A binder for this site has to cover aromatic and aliphatic side chains while accommodating charges of both signs beside them, across a surface made of helix, strands and a C-terminal tail. The target is an mRNA interferase toxin of the RelE/StbE family, from a type II toxin-antitoxin system of Pseudomonadota, and the binder is an antibody Fv.

Target sequence: MKLIWARPSAADRRAIRDYIAQENPAAALALDELFSEKALLLTKHPGIGRPGRIVGTRELVIQRNYILIYRVIGGVVRVLGLVHAARQWPPTP

Starting design: VH: QVQLVQSGAEVKKPGSSVKVSCKASGYTFTKAWINWVRQAPGQGLEYLGIIEPEKGKANYNEKFKGRVTITADKSTSTAYMELSSLRSEDTAVYYCARIRKLPRGPLFGFSVWGQGTMVTVSS VL: DVVMTQSPLSLPVTLGQPASISCRSSQSLVRGKGISDLYWFQQRPGQSPRRLIYQVSDRSSGVPDRFSGSGSGTDFTLKISRVEAEDVGVYYCMQVTKGPPTFGQGTKLEIK

Computed backbone of the complex, before any changes:
């Protein structure tokens, strides 16, 4: 199967990398490599994610509370987003 | 360099109020949250509350029964913590600490602390 | 609120020897299948707390690799592989995974 990172998901990935690098550059690199590895795993095992919150999408939970949002159409895995799981604290409106 | 500088030590009477300032520099004030923690002499750390400076929204530790008020002044990049109806057990060092945020991303925090403000409550 | 309980509260250690500090939470800090927001701080005498570890096991910038964090669920550990004189101080765990931040009561590390 082919793997495609849609433009918003590539932007998510860059934003996370840059943000973590301010704390720890080595950790930012390692986490970014993990995202790439997990996305490639979906090309071999596209069904390992759960059904997503948006109809027609799937979600792969990754270490460190990240969620990779993707869909599979016509032999292509398209990564749509990369987000961090919601928190109990601090409360948001 | 990122820095939080707090106001100086205070000596207060029971029943009065104290207002501690925390001036931020070296980053965009509205892009991070300010958290307040205290430490009684010889004791551990206790969370007081947090503010989102961009919107002025604060959340508080319920244990203070509405005695704590946290505010932020965007024009001076300064957060404030006010504790009212002071008691002797409120004698502590009060700290502010920064919590970084990314929309749709992780929350990192407690890497930058103010120097602390000693508040002594005595009759 | 989650109660964090540290053990031991006092930890005399010989220079160059390992040290281990336990932190136990009153509730599981599981966050789906991800990692807990569990922190370790060092507070040297007369200083503000210094963040050593975030997210259970990630060292902050400038923290020596002799410091390591581990654990999951309700049980967490800070280890110092070889204690140095500069390690004297009080160590606190803290969680922010379940509701407001709550701290352990602290562990005072001293050189004996």
């Amino acid at each position: 199967m082919k793997l495609i990172w849609a433009r918003p998901s590539a932007a998510d990935r860059r934003a996370i990398r840059d943000y973590i690098a301010q704390e720890n550059p080595a950790a930012a690199l390692a986490l970014d490599e993990l995202f790439s590895e997990k996305a490639l795993l979906l090309t071999k095992h596209p069904g390992i994610g759960r059904p997503g919150r948006i109809v027609g999408t799937r979600e792969l939970v990754i270490q460190r509370n990240y969620i990779l949002i993707y869909r599979v159409i016509g032999g292509v895995v398209r990564v749509l987003g990369l987000v961090h799981a919601a928190r109990q604290w601090p409360p948001t409106p | 360099q990122v820095q939080l500088v707090q106001s100086g030590a205070e000596v207060k009477k029971p029943g009065s109020s104290v207002k501690v300032s925390c001036k931020a520099s070296g980053y965009t004030f509205t892009k991070a949250w300010i958290n307040w923690v205290r430490q009684a002499p010889g004791q551990g750390l206790e969370y007081l509350g947090i503010i989102e400076p961009e919107k002025g929204k604060a959340n508080y530790n319920e244990k203070f029964k509405g005695r704590v008020t946290i505010t932020a002044d965007k024009s001076t990049s300064t957060a404030y913590m006010e504790l009212s109806s002071l008691r002797s057990e409120d004698t502590a060092v009060y700290y502010c600490a920064r919590i970084r945020k990314l929309p749709r991303g992780p929350l990192f925090g407690f890497s930058v602390w103010g120097q602390g403000t000693m508040v002594t409550v005595s009759s | 609120d989650v109660v964090m309980t540290q053990s031991p509260l006092s930890l005399p250690v010989t220079l160059g020897q390992p040290a281990s500090i336990s932190c136990r939470s009153s509730q599981s800090l599981v966050r789906g299948k991800g990692i807990s927001d569990l922190y370790w701080f060092q507070q040297r005498p007369g200083q503000s707390p210094r963040r050593l570890i975030y997210q259970v096991s990630d060292r902050s910038s400038g923290v020596p690799d002799r410091f390591s964090g581990s654990g999951s669920g309700t049980d967490f550990t800070l280890k110092i592989s070889r204690v140095e004189a500069e390690d004297v101080g009080v160590y606190y765990c803290m969680q922010v995974t379940k509701g407001p931040p709550t701290f352990g009561q602290g562990t005072k590390l001293e050189i004996k």

All structures and changes in binding described here are computed, not measured. H: and L: mark the antibody's heavy and light chains, and residues without a prefix belong to the target. Numbering runs sequentially along each chain. Each round makes one mutation in the current lead, which at first is the starting design.

In the first round, H:G105→F in CDR-H3 greatly strengthens the predicted association with the target. The glycine only grazes H84, whereas the phenylalanine lies against A15, I16 and Y19 on the target's helix. Covering this nonpolar patch probably outweighs the losses elsewhere: the hydrogen bond from H:Y47 to W89, and the packing of H:I99 against W89 and H:L102 against I16. The variant becomes the current lead.

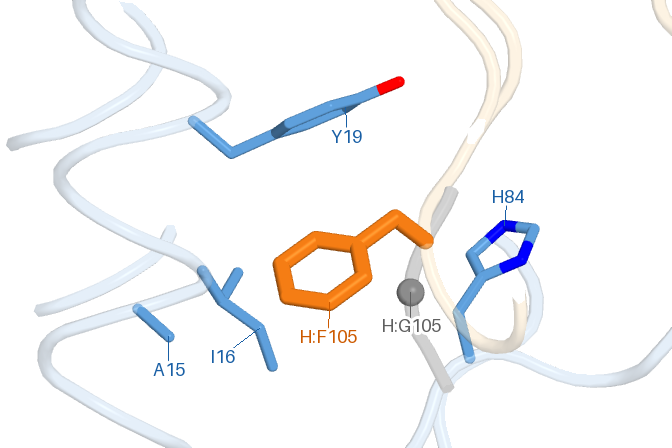
H:G105→F beside A15, I16, Y19 and H84, with the old side chain in gray, the new one in orange and target residues in blue. Only one of the repeated predictions is pictured each time, with dashes for its possible hydrogen bonds; some don't hold up in repeat predictions, and the text doesn't count them.

With H:F108→N, further along the same loop, the modelled grip on the target is far looser than before. The phenylalanine rests against Y19, I20 and E23. The asparagine cannot be placed reliably, so its contacts are unknown, but a small polar amide is presumably a poor substitute for a ring covering the helix. H:F108 stays.

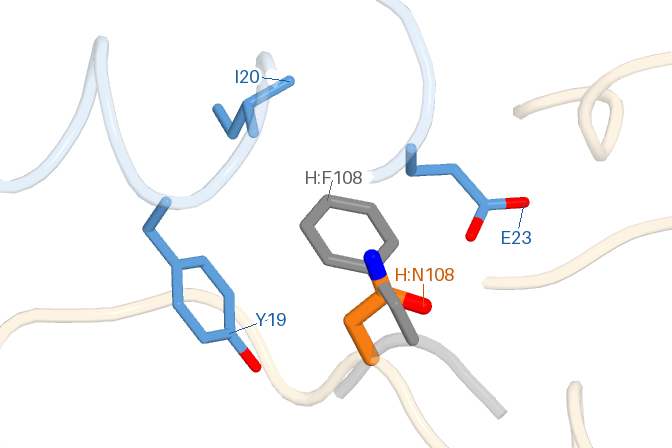
H:F108→N with target residues Y19, I20 and E23.

H:R100→W, also in CDR-H3, is predicted to make the binder less potent than the current lead. The arginine forms a salt bridge with E23 and hydrogen bonds with Y19 and Q22. Tryptophan packs against all three and hydrogen-bonds to E23, but gives up the charge pair and the bonds to Y19 and Q22. Nearby packing shifts, and H:R104 loses its backbone bond to H84. Bulk apparently cannot replace this polar network, and the arginine is kept.

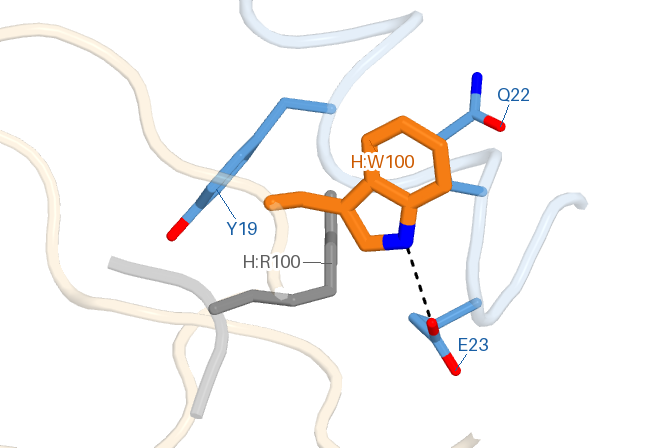
H:R100→W with target residues Y19, Q22 and E23.

H:F105→T is computed to be a large loss for binding. It removes the ring that spans A15, I16 and Y19, and no dependable arrangement emerges for the threonine. A short, branched, partly polar side chain is probably unable to cover the same patch. The current lead is unchanged.

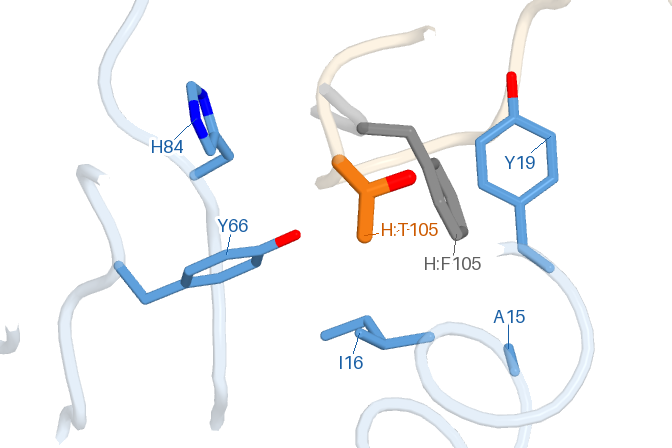
H:F105→T with target residues A15, I16, Y19, Y66 and H84.

Given H:W33→I in CDR-H1, the variant is expected to fall short of the current lead. The tryptophan sits against P90 in the target's tail, which isoleucine hardly reaches. Proline rings pack well on aromatic faces, and that pairing seems to be worth more than the contacts gained, between H:I99 and W89 and between L:R31 and the A86 backbone. H:W33 is retained.

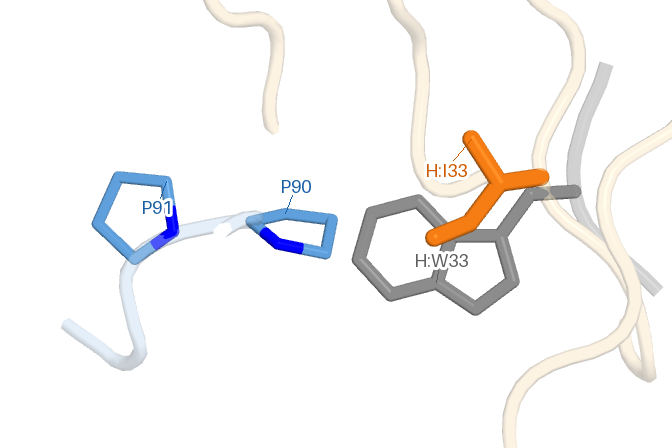
H:W33→I with target residues P90 and P91.

The next round tests L:I35→D in CDR-L1, and predicted binding improves. The isoleucine packs against R64 and makes a backbone hydrogen bond to N65. Aspartate loses that bond but keeps the packing and adds a salt bridge to R64. Its neighbours engage too: the backbones of L:R31 and L:K33 bond to N65, and L:K33 pairs with the R64 backbone. The gain plausibly reflects both the complementary charge and a better-seated loop. The mutation is carried forward.

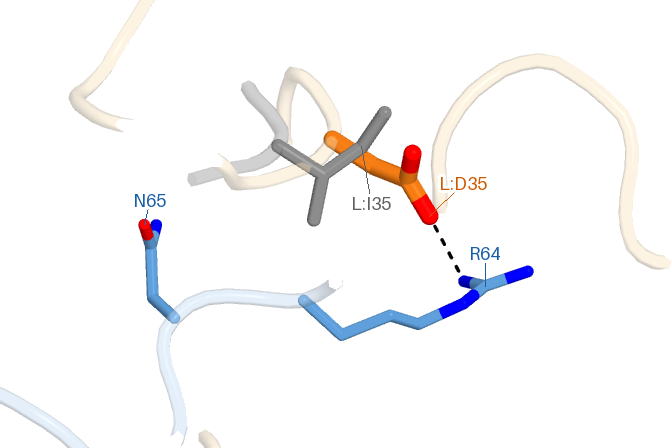
L:I35→D with target residues R64 and N65.

Relative to the current lead, H:K101→Y in CDR-H3 greatly strengthens the modelled association. Both residues bond to Y19 through the backbone and lie against R87, but tyrosine also reaches P90. The likely benefits are an aromatic surface on the proline and the removal of a positive charge beside an arginine. This mutation joins the current lead.

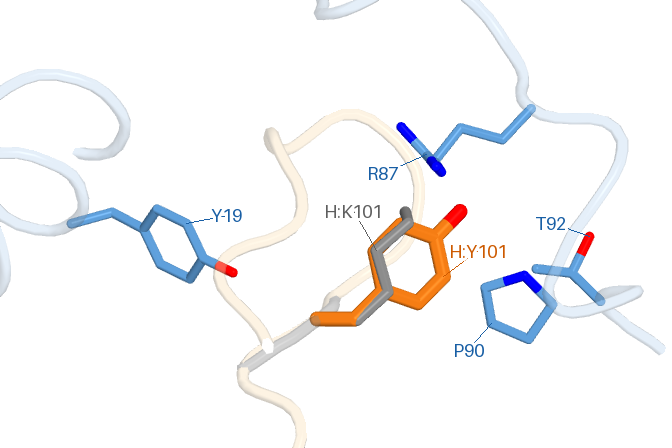
H:K101→Y with target residues Y19, R87, P90 and T92.

The H:P106→I variant, altered in the same loop, has a far looser predicted grip. The contacts do not explain this: isoleucine keeps the backbone hydrogen bond to Y19 and the packing against Y19, Y66 and H84, while L:R31 gains contact with R87. Proline may help hold the loop in its binding shape, though that is only an inference. H:P106 stays.

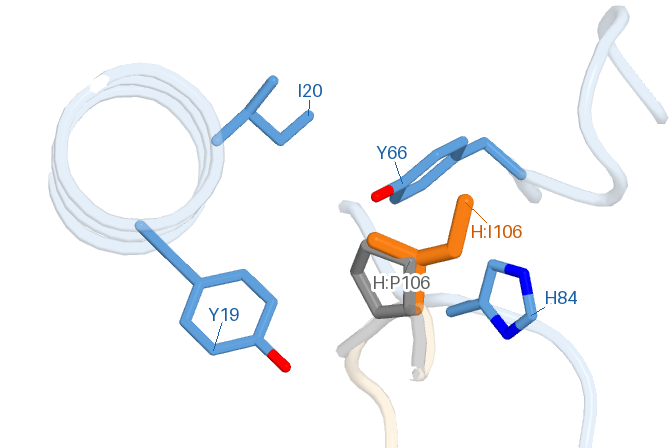
H:P106→I with target residues Y19, I20, Y66 and H84.

One position along, H:L107→P is expected to leave the binder much less potent. Leucine packs against R87 and W89, whereas proline leaves both and merely brushes Y19. H:R100 and H:Y101 each lose a hydrogen bond to Y19 as well, which suggests that proline distorts the loop here. New contacts with W89 from H:N59, H:Y101 and L:P100 do not appear to compensate, and the leucine is kept.

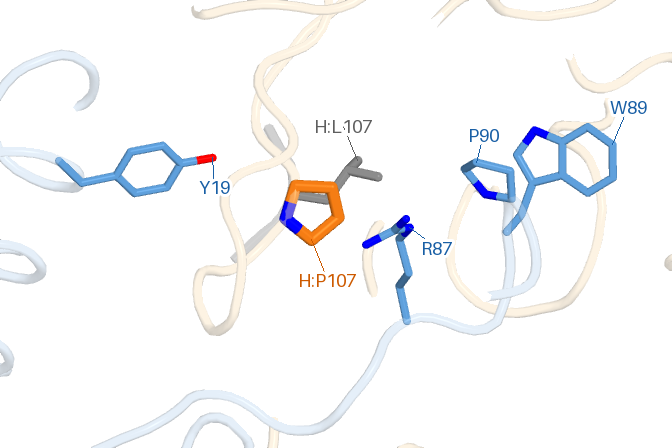
H:L107→P with target residues Y19, R87, W89 and P90.

H:I50→V in CDR-H2 is predicted to be roughly binding-neutral. Isoleucine touches both W89 and P90. The shorter valine keeps only W89, which also gains a contact from H:I99. Either the lost contact matters little or the new one offsets it. The current lead keeps H:I50.

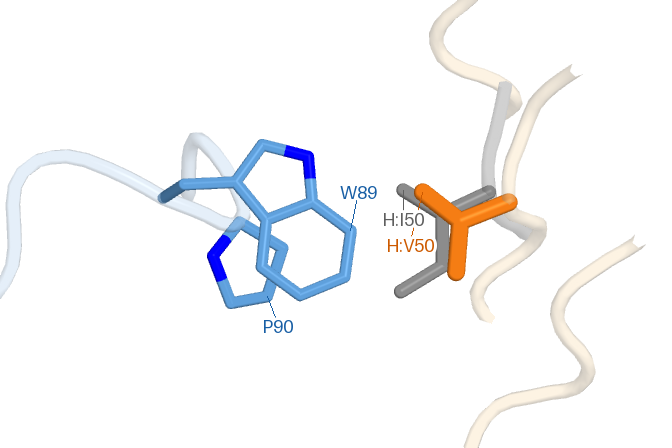
H:I50→V with target residues W89 and P90.

Given H:R104→S in CDR-H3, the variant is expected to about equal the current lead. Both residues pack against V83 and form a backbone-to-backbone hydrogen bond with H84. Neither interaction seems to need arginine's length or charge. The mutation is not carried forward.

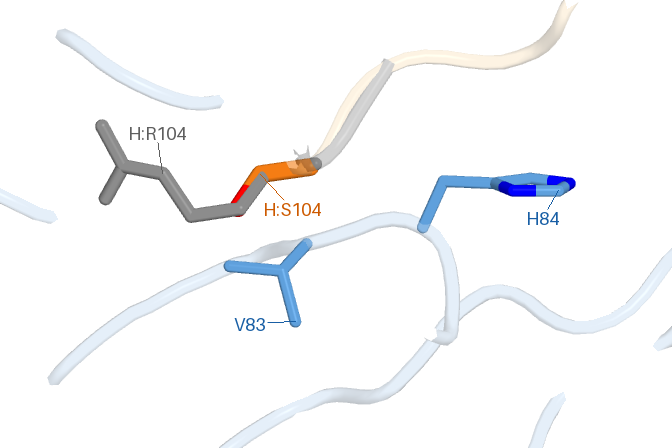
H:R104→S with target residues V83 and H84.

The following round tests H:Y101→T, and computed binding worsens. Threonine keeps the backbone bond to Y19 and the contact with P90, but hydrogen-bonds to R87 instead of packing against it. R87 also changes partners, gaining contacts with H:F105 and L:R31 while losing its salt bridge to L:D37 and its bond to the L:V96 backbone. Of the three residues tried here, only tyrosine packs against both R87 and P90, which may explain its advantage. It stays in place.

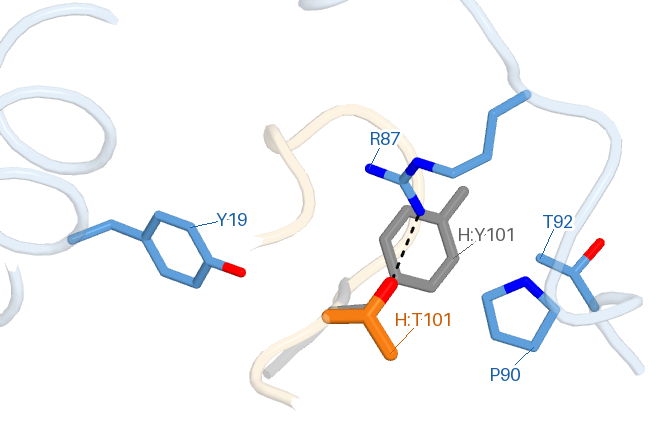
H:Y101→T with target residues Y19, R87, P90 and T92.

H:R100→E greatly weakens the predicted association with the target. The backbone bond to Y19 survives, but the arginine's side-chain contacts with Y19 and Q22 disappear, and its salt bridge to E23 gives way to two negative charges close together. Repulsion on top of lost packing would explain why glutamate costs more than tryptophan does. H:R100 is retained.

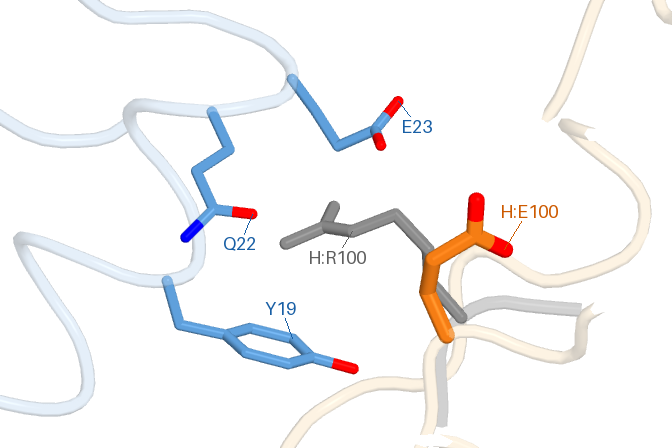
H:R100→E with target residues Y19, Q22 and E23.

With L:R31→E in CDR-L1, the modelled grip is hardly tighter or looser than before. The arginine engages N65 and hydrogen-bonds to the backbones of A85 and A86, but it also sits near the positive R87. Glutamate only skims N65, A86 and Q88. The lost bonds and the relieved repulsion may roughly cancel, and the current lead stands.

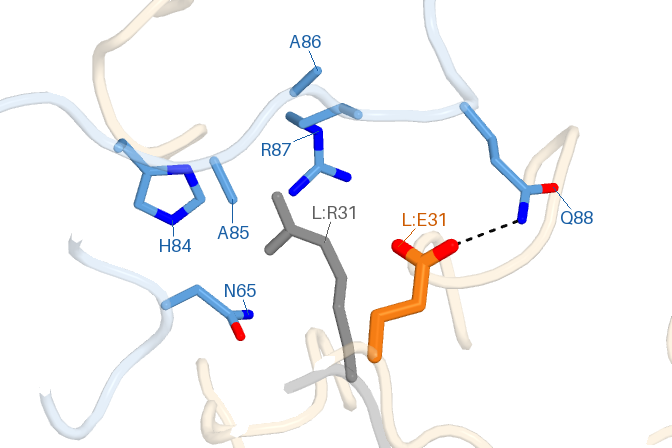
L:R31→E with target residues N65, A85, A86, R87 and Q88.

At the same position, L:R31→Y is predicted to leave the binder about equally potent. Tyrosine keeps the hydrogen bonds to N65 and A86, loses the one to A85, and lies against Q88 with no charge to repel R87. Since basic, acidic and aromatic residues fare alike, this side chain probably contributes little on balance. L:R31 remains.

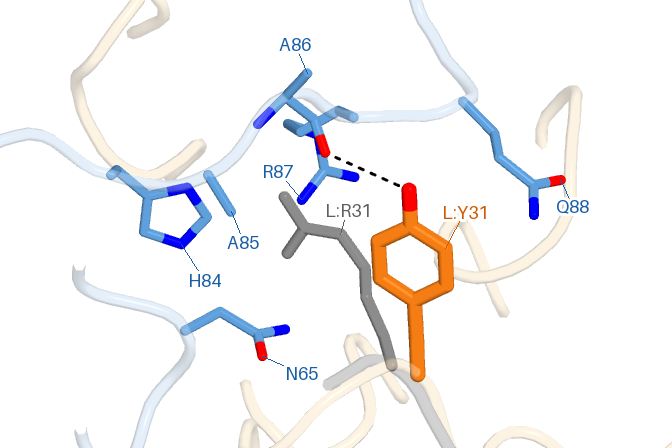
L:R31→Y with target residues N65, A85, A86, R87 and Q88.

H:F105→Q is a large loss for predicted binding. Glutamine still reaches Y19 but lets go of A15 and I16, and new contacts from H:P106 to I20 and from the L:D35 backbone to N65 do not make up the difference. Together with glycine and threonine, it suggests that this position needs a broad nonpolar surface. The phenylalanine is kept.

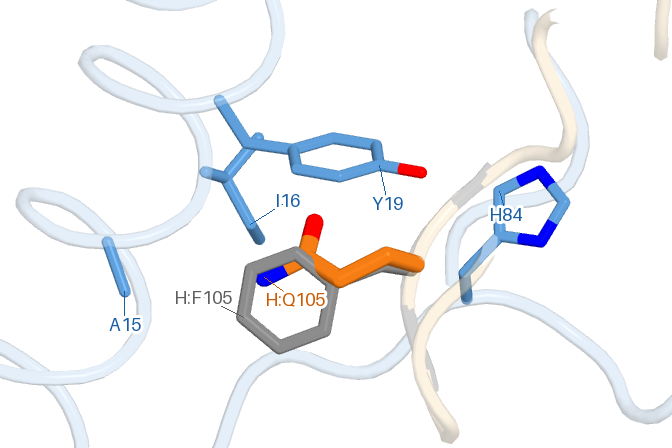
H:F105→Q with target residues A15, I16, Y19 and H84.

The best design of the series combines H:G105→F, L:I35→D and H:K101→Y. It is predicted to bind far better than the starting design, and its interface is modelled with confidence.

Final design: VH: QVQLVQSGAEVKKPGSSVKVSCKASGYTFTKAWINWVRQAPGQGLEYLGIIEPEKGKANYNEKFKGRVTITADKSTSTAYMELSSLRSEDTAVYYCARIRYLPRFPLFGFSVWGQGTMVTVSS VL: DVVMTQSPLSLPVTLGQPASISCRSSQSLVRGKGDSDLYWFQQRPGQSPRRLIYQVSDRSSGVPDRFSGSGSGTDFTLKISRVEAEDVGVYYCMQVTKGPPTFGQGTKLEIK

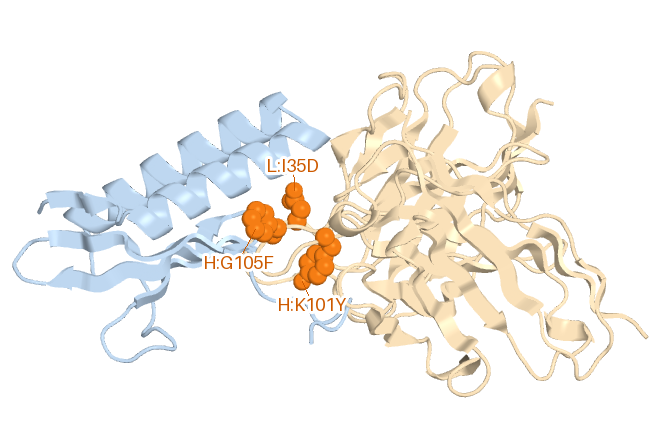
The whole final complex, with the target in pale blue, the binder in pale orange and the side chains that differ from the start as orange spheres.

The predictions favor a binder whose CDR-H3 engages both the helix around Y19 and the tail from R87 to P90. On the helix, they favor large nonpolar rings at H:F105 and H:F108, proline at H:P106, and a positive, hydrogen-bonding side chain at H:R100 facing Q22 and E23. On the tail, they favor aromatics against P90 at H:W33 and H:Y101, the latter also covering R87, and the aliphatic H:L107 against R87 and W89. In the light chain, the acidic L:D35 is preferred opposite R64.

H:I50, H:R104 and L:R31 tolerate the substitutions tried and look like the places with most freedom. The predictions argue against small or polar replacements for the aromatics at these key positions, against exchanging H:P106 or putting proline in place of H:L107, and against giving up the charge of H:R100, above all for an acid beside E23.